# Mutating a minibinder against a BrnT family toxin

The target is a BrnT family toxin from Alphaproteobacteria.

Target sequence: MDLEYDEEKRQRTLRERGLNFSDATKVFDSLEIELVDDRFDYGEVRIISFGQIDDRPVAIVWTPRGTHRRRIISMRYVHEREIEARKRALD

Starting binder: MAQLLFYLPSKEYEKIKKKFSKKIEKLFKKYNLKNGSFKIKHYKGEKGETVAPIVRIEEENEEFEKELEKELKEEFPGLTFIKLKEKKKR

Computed backbone of the complex, before any changes:
Amino acid sequence: MDLEYDEEKRQRTLRERGLNFSDATKVFDSLEIELVDDRFDYGEVRIISFGQIDDRPVAIVWTPRGTHRRRIISMRYVHEREIEARKRALD
Amino acid sequence: MAQLLFYLPSKEYEKIKKKFSKKIEKLFKKYNLKNGSFKIKHYKGEKGETVAPIVRIEEENEEFEKELEKELKEEFPGLTFIKLKEKKKR
């Protein structure tokens, strides 16, 4: 799996949140739930994935670029209650 | 629960929507999937248009999932398939 992203956004997110887009595979390897992110019409399909980095919950918004490339749009720390709320909304 | 995402770069939303819906409904009946649902999303972005079927089934069904992917990819070879994960918990 290959990653791509806007380099300036990667640097800003790393600086402001301490999260590096290049570490997205840690979240994907510890995945708890994935959803289509349809809160807005983004002009492309977007997926939100919830997992962990160093035992802290992290959410990634991403979009596919073919079969084995993922474009990382954003990364942020989240609280467990957000993950649980998303799981309940699936039911 | 399983969520199946398919993604196809194409401008032909109405044509693809009809074809995908017919195949998905046929397979729901074949596998007796009582509470299955789907929607066909149409995205118009900077880099072009995409059509994205999203299929939801109440319980995982490997044979349905494999057959659906096979039939859709046979019709549209450029189709990408992503199974969205949900881990059982608590």

Every structure here is computed, and each mutation's effect is inferred from a predicted interface rather than measured.

## Trial 1: Y43->N and R90->Q

Pairing Y43->N, in the binder's second strand, with R90->Q at its C-terminus lowers predicted affinity. Binder Y43 lies against target G43, E44 and V45, while the smaller asparagine reaches only G43. New contacts from binder L5 to target V36 and binder K47 to target G43 do not compensate. Binder position 90 has no stable contact either way, so losing the ring is the likelier cause.

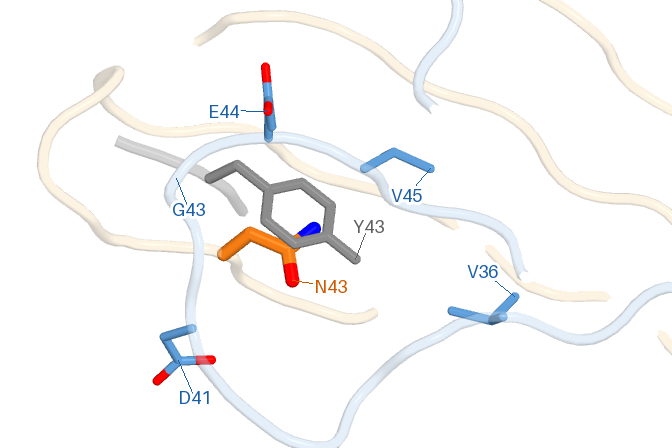
Y43->N near target V36, D41, G43, E44 and V45, with the old side chain in gray, the new one in orange and target residues in blue. Dashes in these pictures mark polar contacts in a single prediction; some don't hold up in repeat predictions, and the text doesn't count them.

## Trial 2: L84->A

With L84->A, in the loop following the fourth strand, the design is predicted to bind far more weakly. The parent's leucine nestles against target E34, L35 and I47. Alanine keeps only a methyl group, and the variant cannot be placed reliably on the target, suggesting that this leucine is a hydrophobic anchor.

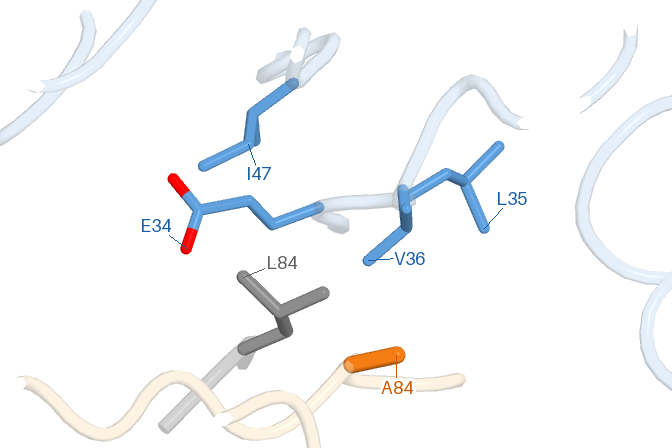
L84->A beside target E34, L35, V36 and I47.

## Trial 3: K39->L and Y43->E

Predicted affinity falls sharply when the second strand takes both K39->L and Y43->E. In the parent, K39 forms a salt bridge with target D38, and Y43 covers target G43 through V45. No dependable bound structure emerges for the variant. Leucine cannot form the bridge, and glutamate brings negative charge toward an acidic loop, so either mutation could be responsible.

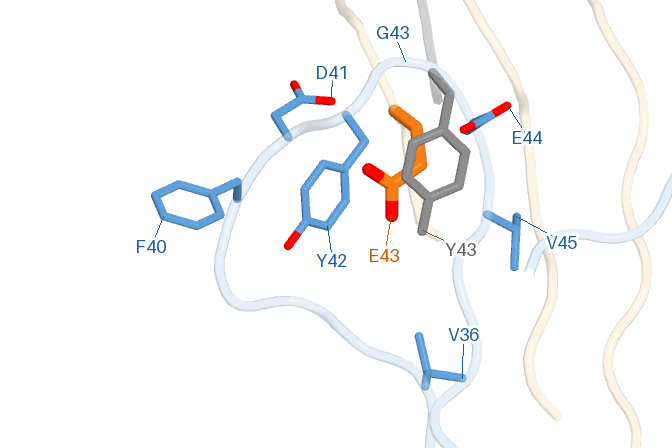
Y43->E alongside target V36 and the stretch from F40 to V45.

## Trial 4: K85->V

K85->V, in the binder's C-terminal loop, raises predicted affinity, and this design becomes the parent. Valine preserves the contact with target L31 and the main-chain hydrogen bonds to target E34, and adds packing against E34. Binder K87 also gains a hydrogen bond to the backbone of target L31. Valine's branched side chain favors an extended backbone, which may suit a segment that pairs with a target strand.

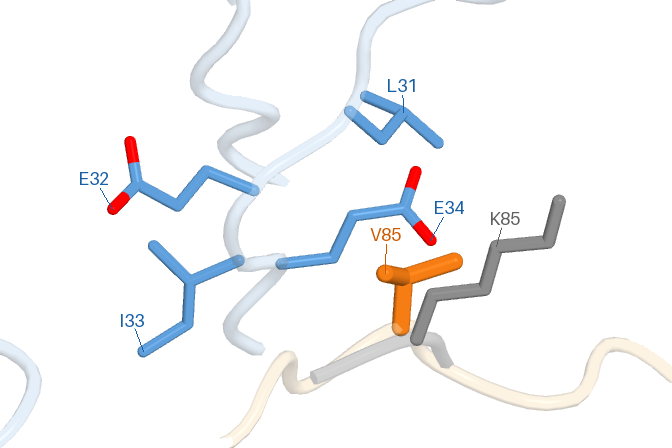
K85->V next to target L31, E32, I33 and E34.

## Trial 5: L84->I and V85->I

The neighboring loop mutations L84->I and V85->I give a much lower predicted affinity. Parent residues L84 and V85 both touch target E34, with L84 also reaching L35 and I47, but the variant's placement is too uncertain to compare contacts. Isoleucine is as large as leucine yet branches closer to the backbone, which may spoil the fit at 84. The added bulk at 85 could also contribute.

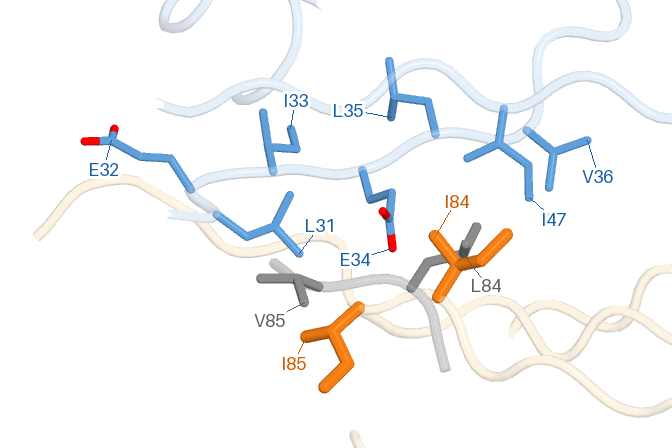
L84->I and V85->I with target L31 through V36 and I47.

## Trial 6: K47->Q and I82->Y

A design combining K47->Q, in a loop, with I82->Y, in the fourth strand, is predicted to bind more tightly. Both mutations carry forward.

Binder I82 touched target W62 and P64. Tyrosine rests against target E34, I47, W62 and R70 and hydrogen bonds to E34, so a ring with a polar tip seems well matched to this partly hydrophobic, partly charged patch. Binder Q47 meets target R65, where lysine had no consistent partner. The richer contacts point to Y82, but this trial cannot separate the two.

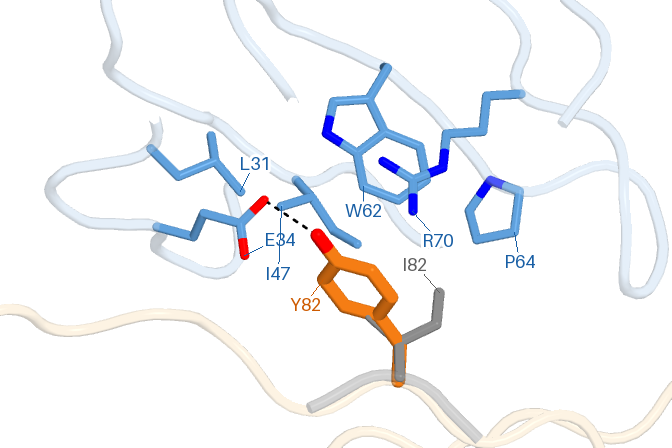
I82->Y among target L31, E34, I47, W62, P64 and R70.

## Trial 7: Q3->Y and L5->N

In the first strand, Q3->Y with L5->N makes predicted binding far weaker. Binder Q3 only grazes target E34 and L90, whereas L5 sits on the hydrophobic pair V45 and I47. The variant has no trustworthy docked arrangement. A polar asparagine probably suits that pair poorly, though the bulky tyrosine may interfere too.

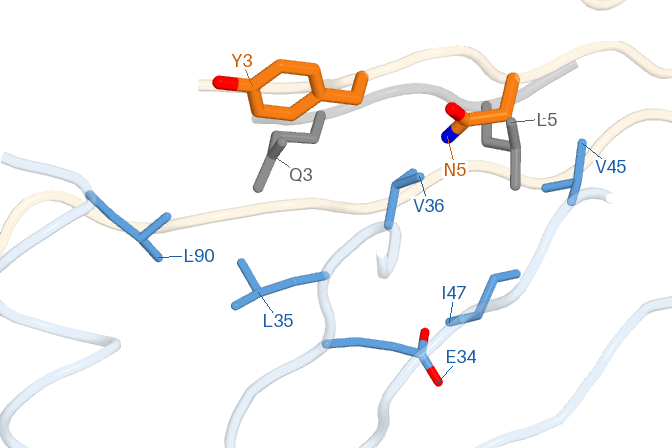
Q3->Y and L5->N near target E34, L35, V36, V45, I47 and L90.

## Trial 8: L84->R

The loop mutation L84->R brings a large drop in predicted affinity. In the current parent, L84 lies against target E34, L35 and V36, and with arginine the binding mode becomes unclear. A positive charge might look attractive beside a glutamate, but this site appears to need compact nonpolar packing.

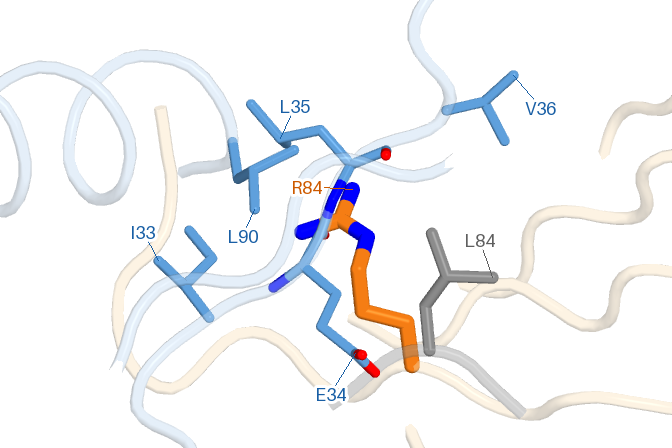
L84->R overlaid on the parent's pose, with target I33, E34, L35, V36 and L90.

## Trial 9: L5->M and Y7->E

Carrying L5->M and Y7->E in its first strand, the binder is predicted to bind much more weakly. Methionine still reaches target V45 and I47. Binder Y7, however, had leaned on target P64 and hydrogen bonded to the backbone of G66, and glutamate touches only V45. The salt bridge from binder K39 to target D38 also disappears, along with a hydrogen bond from the backbone of binder K87 to the target's own K87. Losing the tyrosine looks more damaging, although neither mutation is tested alone.

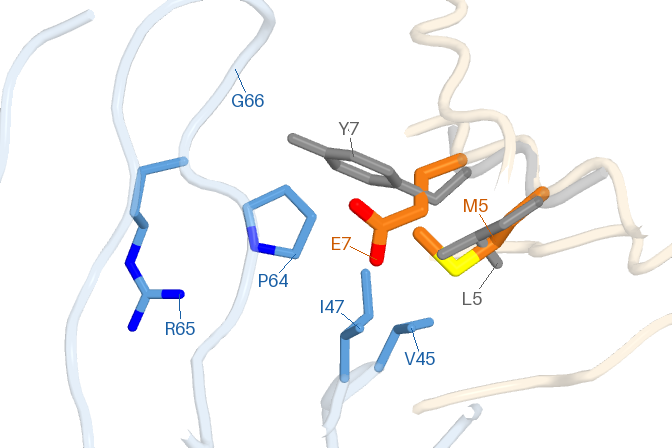
L5->M and Y7->E with target V45, I47, P64, R65 and G66.

## Trial 10: Y43->K

Predicted affinity is lower with Y43->K in the second strand. Lysine maintains contact with target G43, E44 and V45, and both it and binder K41 form salt bridges with target D38. The backbone of binder K44 also bonds to target D41. Meanwhile, binder Y7 leaves target P64 and G66 for V45, and binder Q47 loses target R65. The new charge pairs may shift the binder away from more useful contacts.

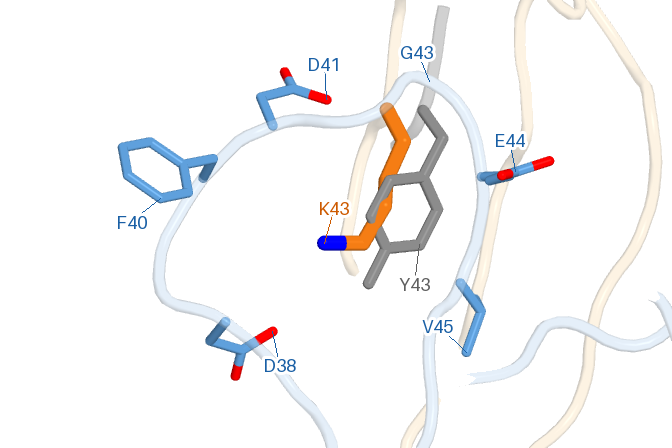
Y43->K beside target D38, F40, D41, G43, E44 and V45.

## Trial 11: Q47->K and L84->M

Two loop mutations, the reversion Q47->K and L84->M, together weaken predicted binding. Methionine retains leucine's contacts with target E34, L35 and V36, but binder position 47 lets go of target R65. Binder K41 gains a salt bridge to target D38, while the bond between the two K87 residues is lost. The cost could come from the missing glutamine, the more flexible methionine or both.

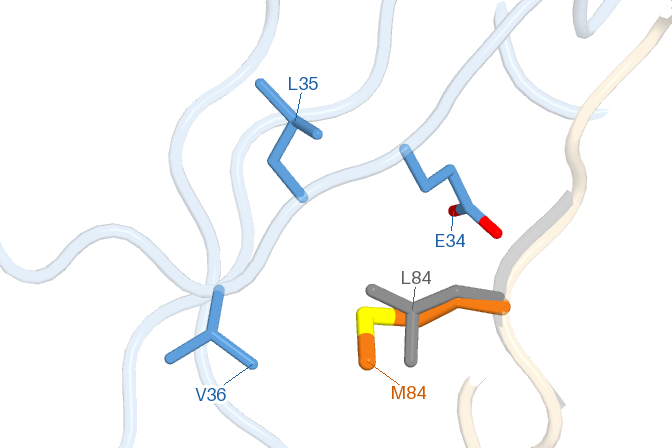
L84->M against target E34, L35 and V36.

## Trial 12: K89->H

K89->H, near the binder's C-terminus, leaves predicted affinity about the same, so the parent stays. Lysine merely brushes target E84 and K87, and histidine finds no lasting contact. The hydrogen bond between the two K87 residues vanishes again, suggesting that it contributes little.

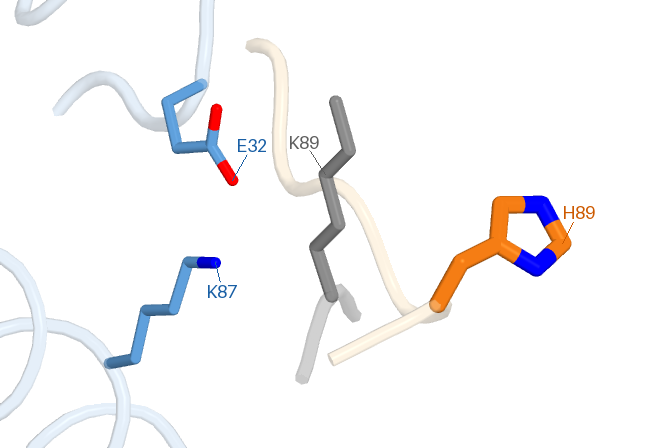
K89->H near target E32 and K87.

## Trial 13: K87->Y

With K87->Y in its C-terminal loop, the binder is predicted to bind more weakly. Tyrosine keeps the backbone pairing with target E32, leans on target K87 and hydrogen bonds to target D91. It gives up lysine's packing against E32 and its hydrogen bond to the backbone of target L31. Those contacts along the strand edge appear to be worth more than their replacements.

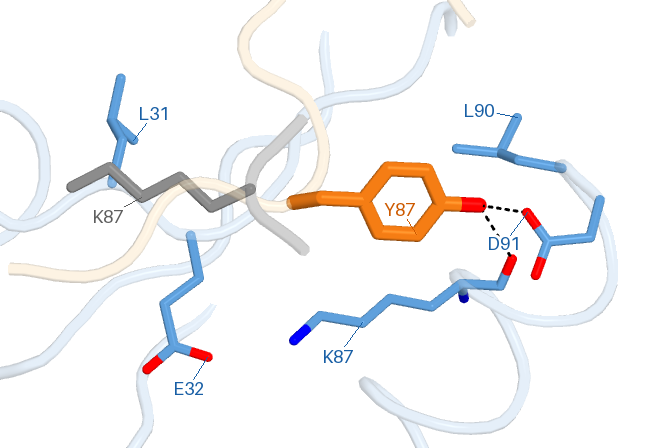
Binder K87->Y with target L31, E32, K87, L90 and D91.

## Trial 14: K87->E

Reversing the charge at the same binder position, K87->E, lowers predicted affinity. Glutamate loses the contacts with target L31 and E32, including the backbone pairing, and only skims target K87. Repulsion from target E32 may play a part, but since neutral tyrosine also fares worse, the shared explanation is probably the loss of lysine's own contacts.

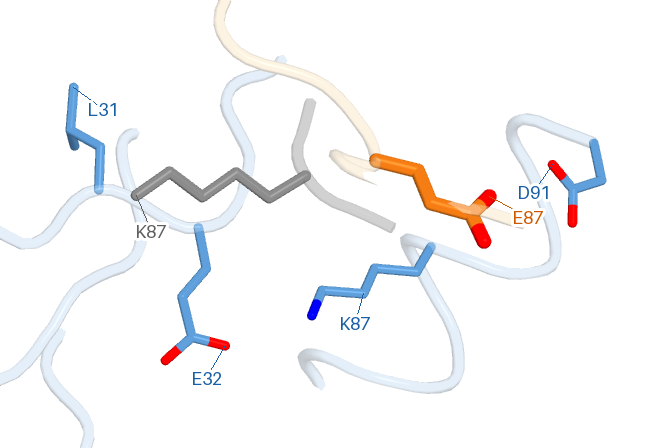
Binder K87->E with target L31, E32, K87 and D91.

## Trial 15: L84->V

Predicted binding is far weaker after L84->V in the C-terminal loop. Leucine spans target E34, L35 and V36, while the valine variant yields no convincing complex. Hydrophobicity alone seems insufficient. Of the replacements tried here, only methionine keeps a defined pose, which hints that the site needs a long, nonpolar side chain without a branch next to the backbone.

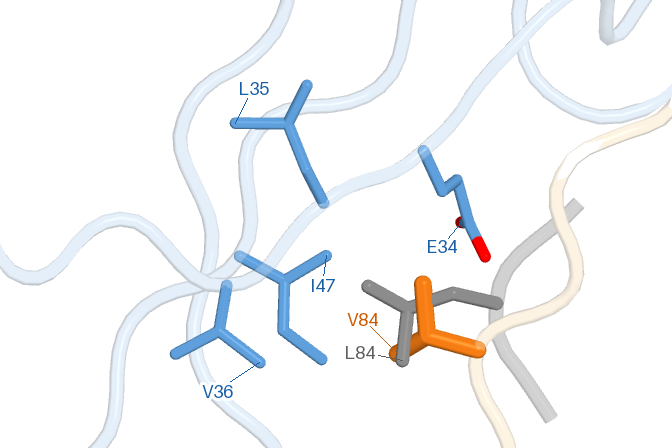
L84->V beside target E34, L35, V36 and I47.

## Trial 16: L27->N

L27->N, in the binder's first helix, makes essentially no difference to predicted affinity and is not kept. Neither side chain engages the target. The bond between the two K87 residues drops out, a distant change that the contacts do not explain.

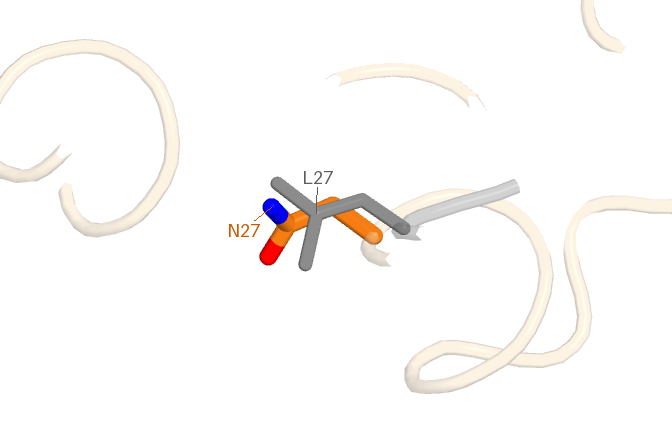
L27->N, with no target residue near enough to be shown.

## Trial 17: E86->Y

With E86->Y in the C-terminal loop, the design is predicted to bind more tightly, and the mutation is kept. Glutamate touched target L90 but sat close to the like charge of target D91. Tyrosine hydrogen bonds to D91 instead and spreads across target I33, K87 and L90. Relieved repulsion and broader packing plausibly outweigh the loss of binder L84's contact with target L35.

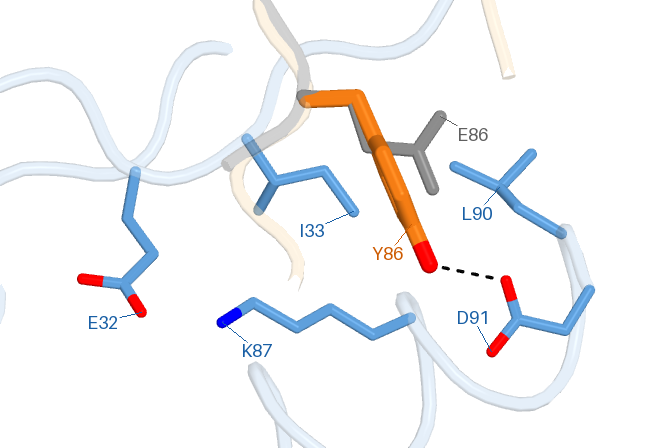
E86->Y among target E32, I33, K87, L90 and D91.

## What this target wants from a binder

The best design carries K47->Q, I82->Y, K85->V and E86->Y. Its interface is confidently modelled, and its predicted affinity is far higher than that of the starting binder.

Final binder: MAQLLFYLPSKEYEKIKKKFSKKIEKLFKKYNLKNGSFKIKHYKGEQGETVAPIVRIEEENEEFEKELEKELKEEFPGLTFYKLVYKKKR

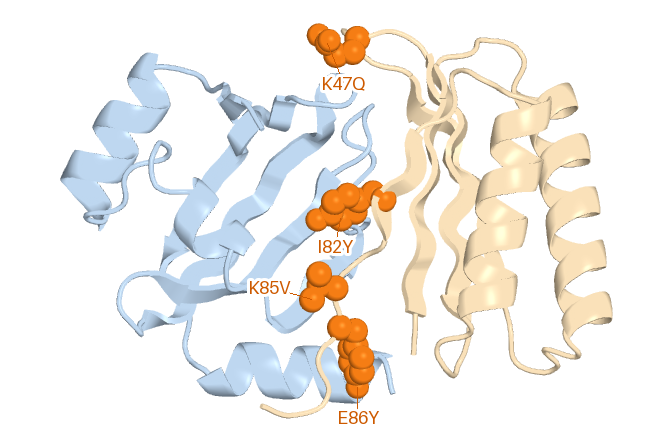
The final complex, with the target in pale blue, the binder in pale orange and side chains that differ from the start as orange spheres.

The predictions favor an extended binder segment that pairs with the target strand at E32 and E34. Along the binder, they prefer leucine at 84, valine over lysine at 85, tyrosine over glutamate at 86, and lysine at 87. Position 84 looks especially demanding: alanine, valine and arginine each sharply lower predicted affinity, and isoleucine and methionine appear only in pairs that fare worse.

Elsewhere, the favored binder keeps hydrophobic L5 on target V45 and I47, aromatic Y7 on target P64, aromatic Y43 across target G43 through V45, and positive K39 by target D38. The evidence for L5, Y7 and K39 comes only from paired mutations. Likewise, binder Y82, bonding to target E34, and neutral Q47, beside target R65, are favored as a pair. Binder positions 27 and 89 tolerate the changes tried.

The predictions argue against shrinking the nonpolar anchors, placing acidic side chains near target E32 or D91, and trading the ring of binder Y43 for extra salt bridges.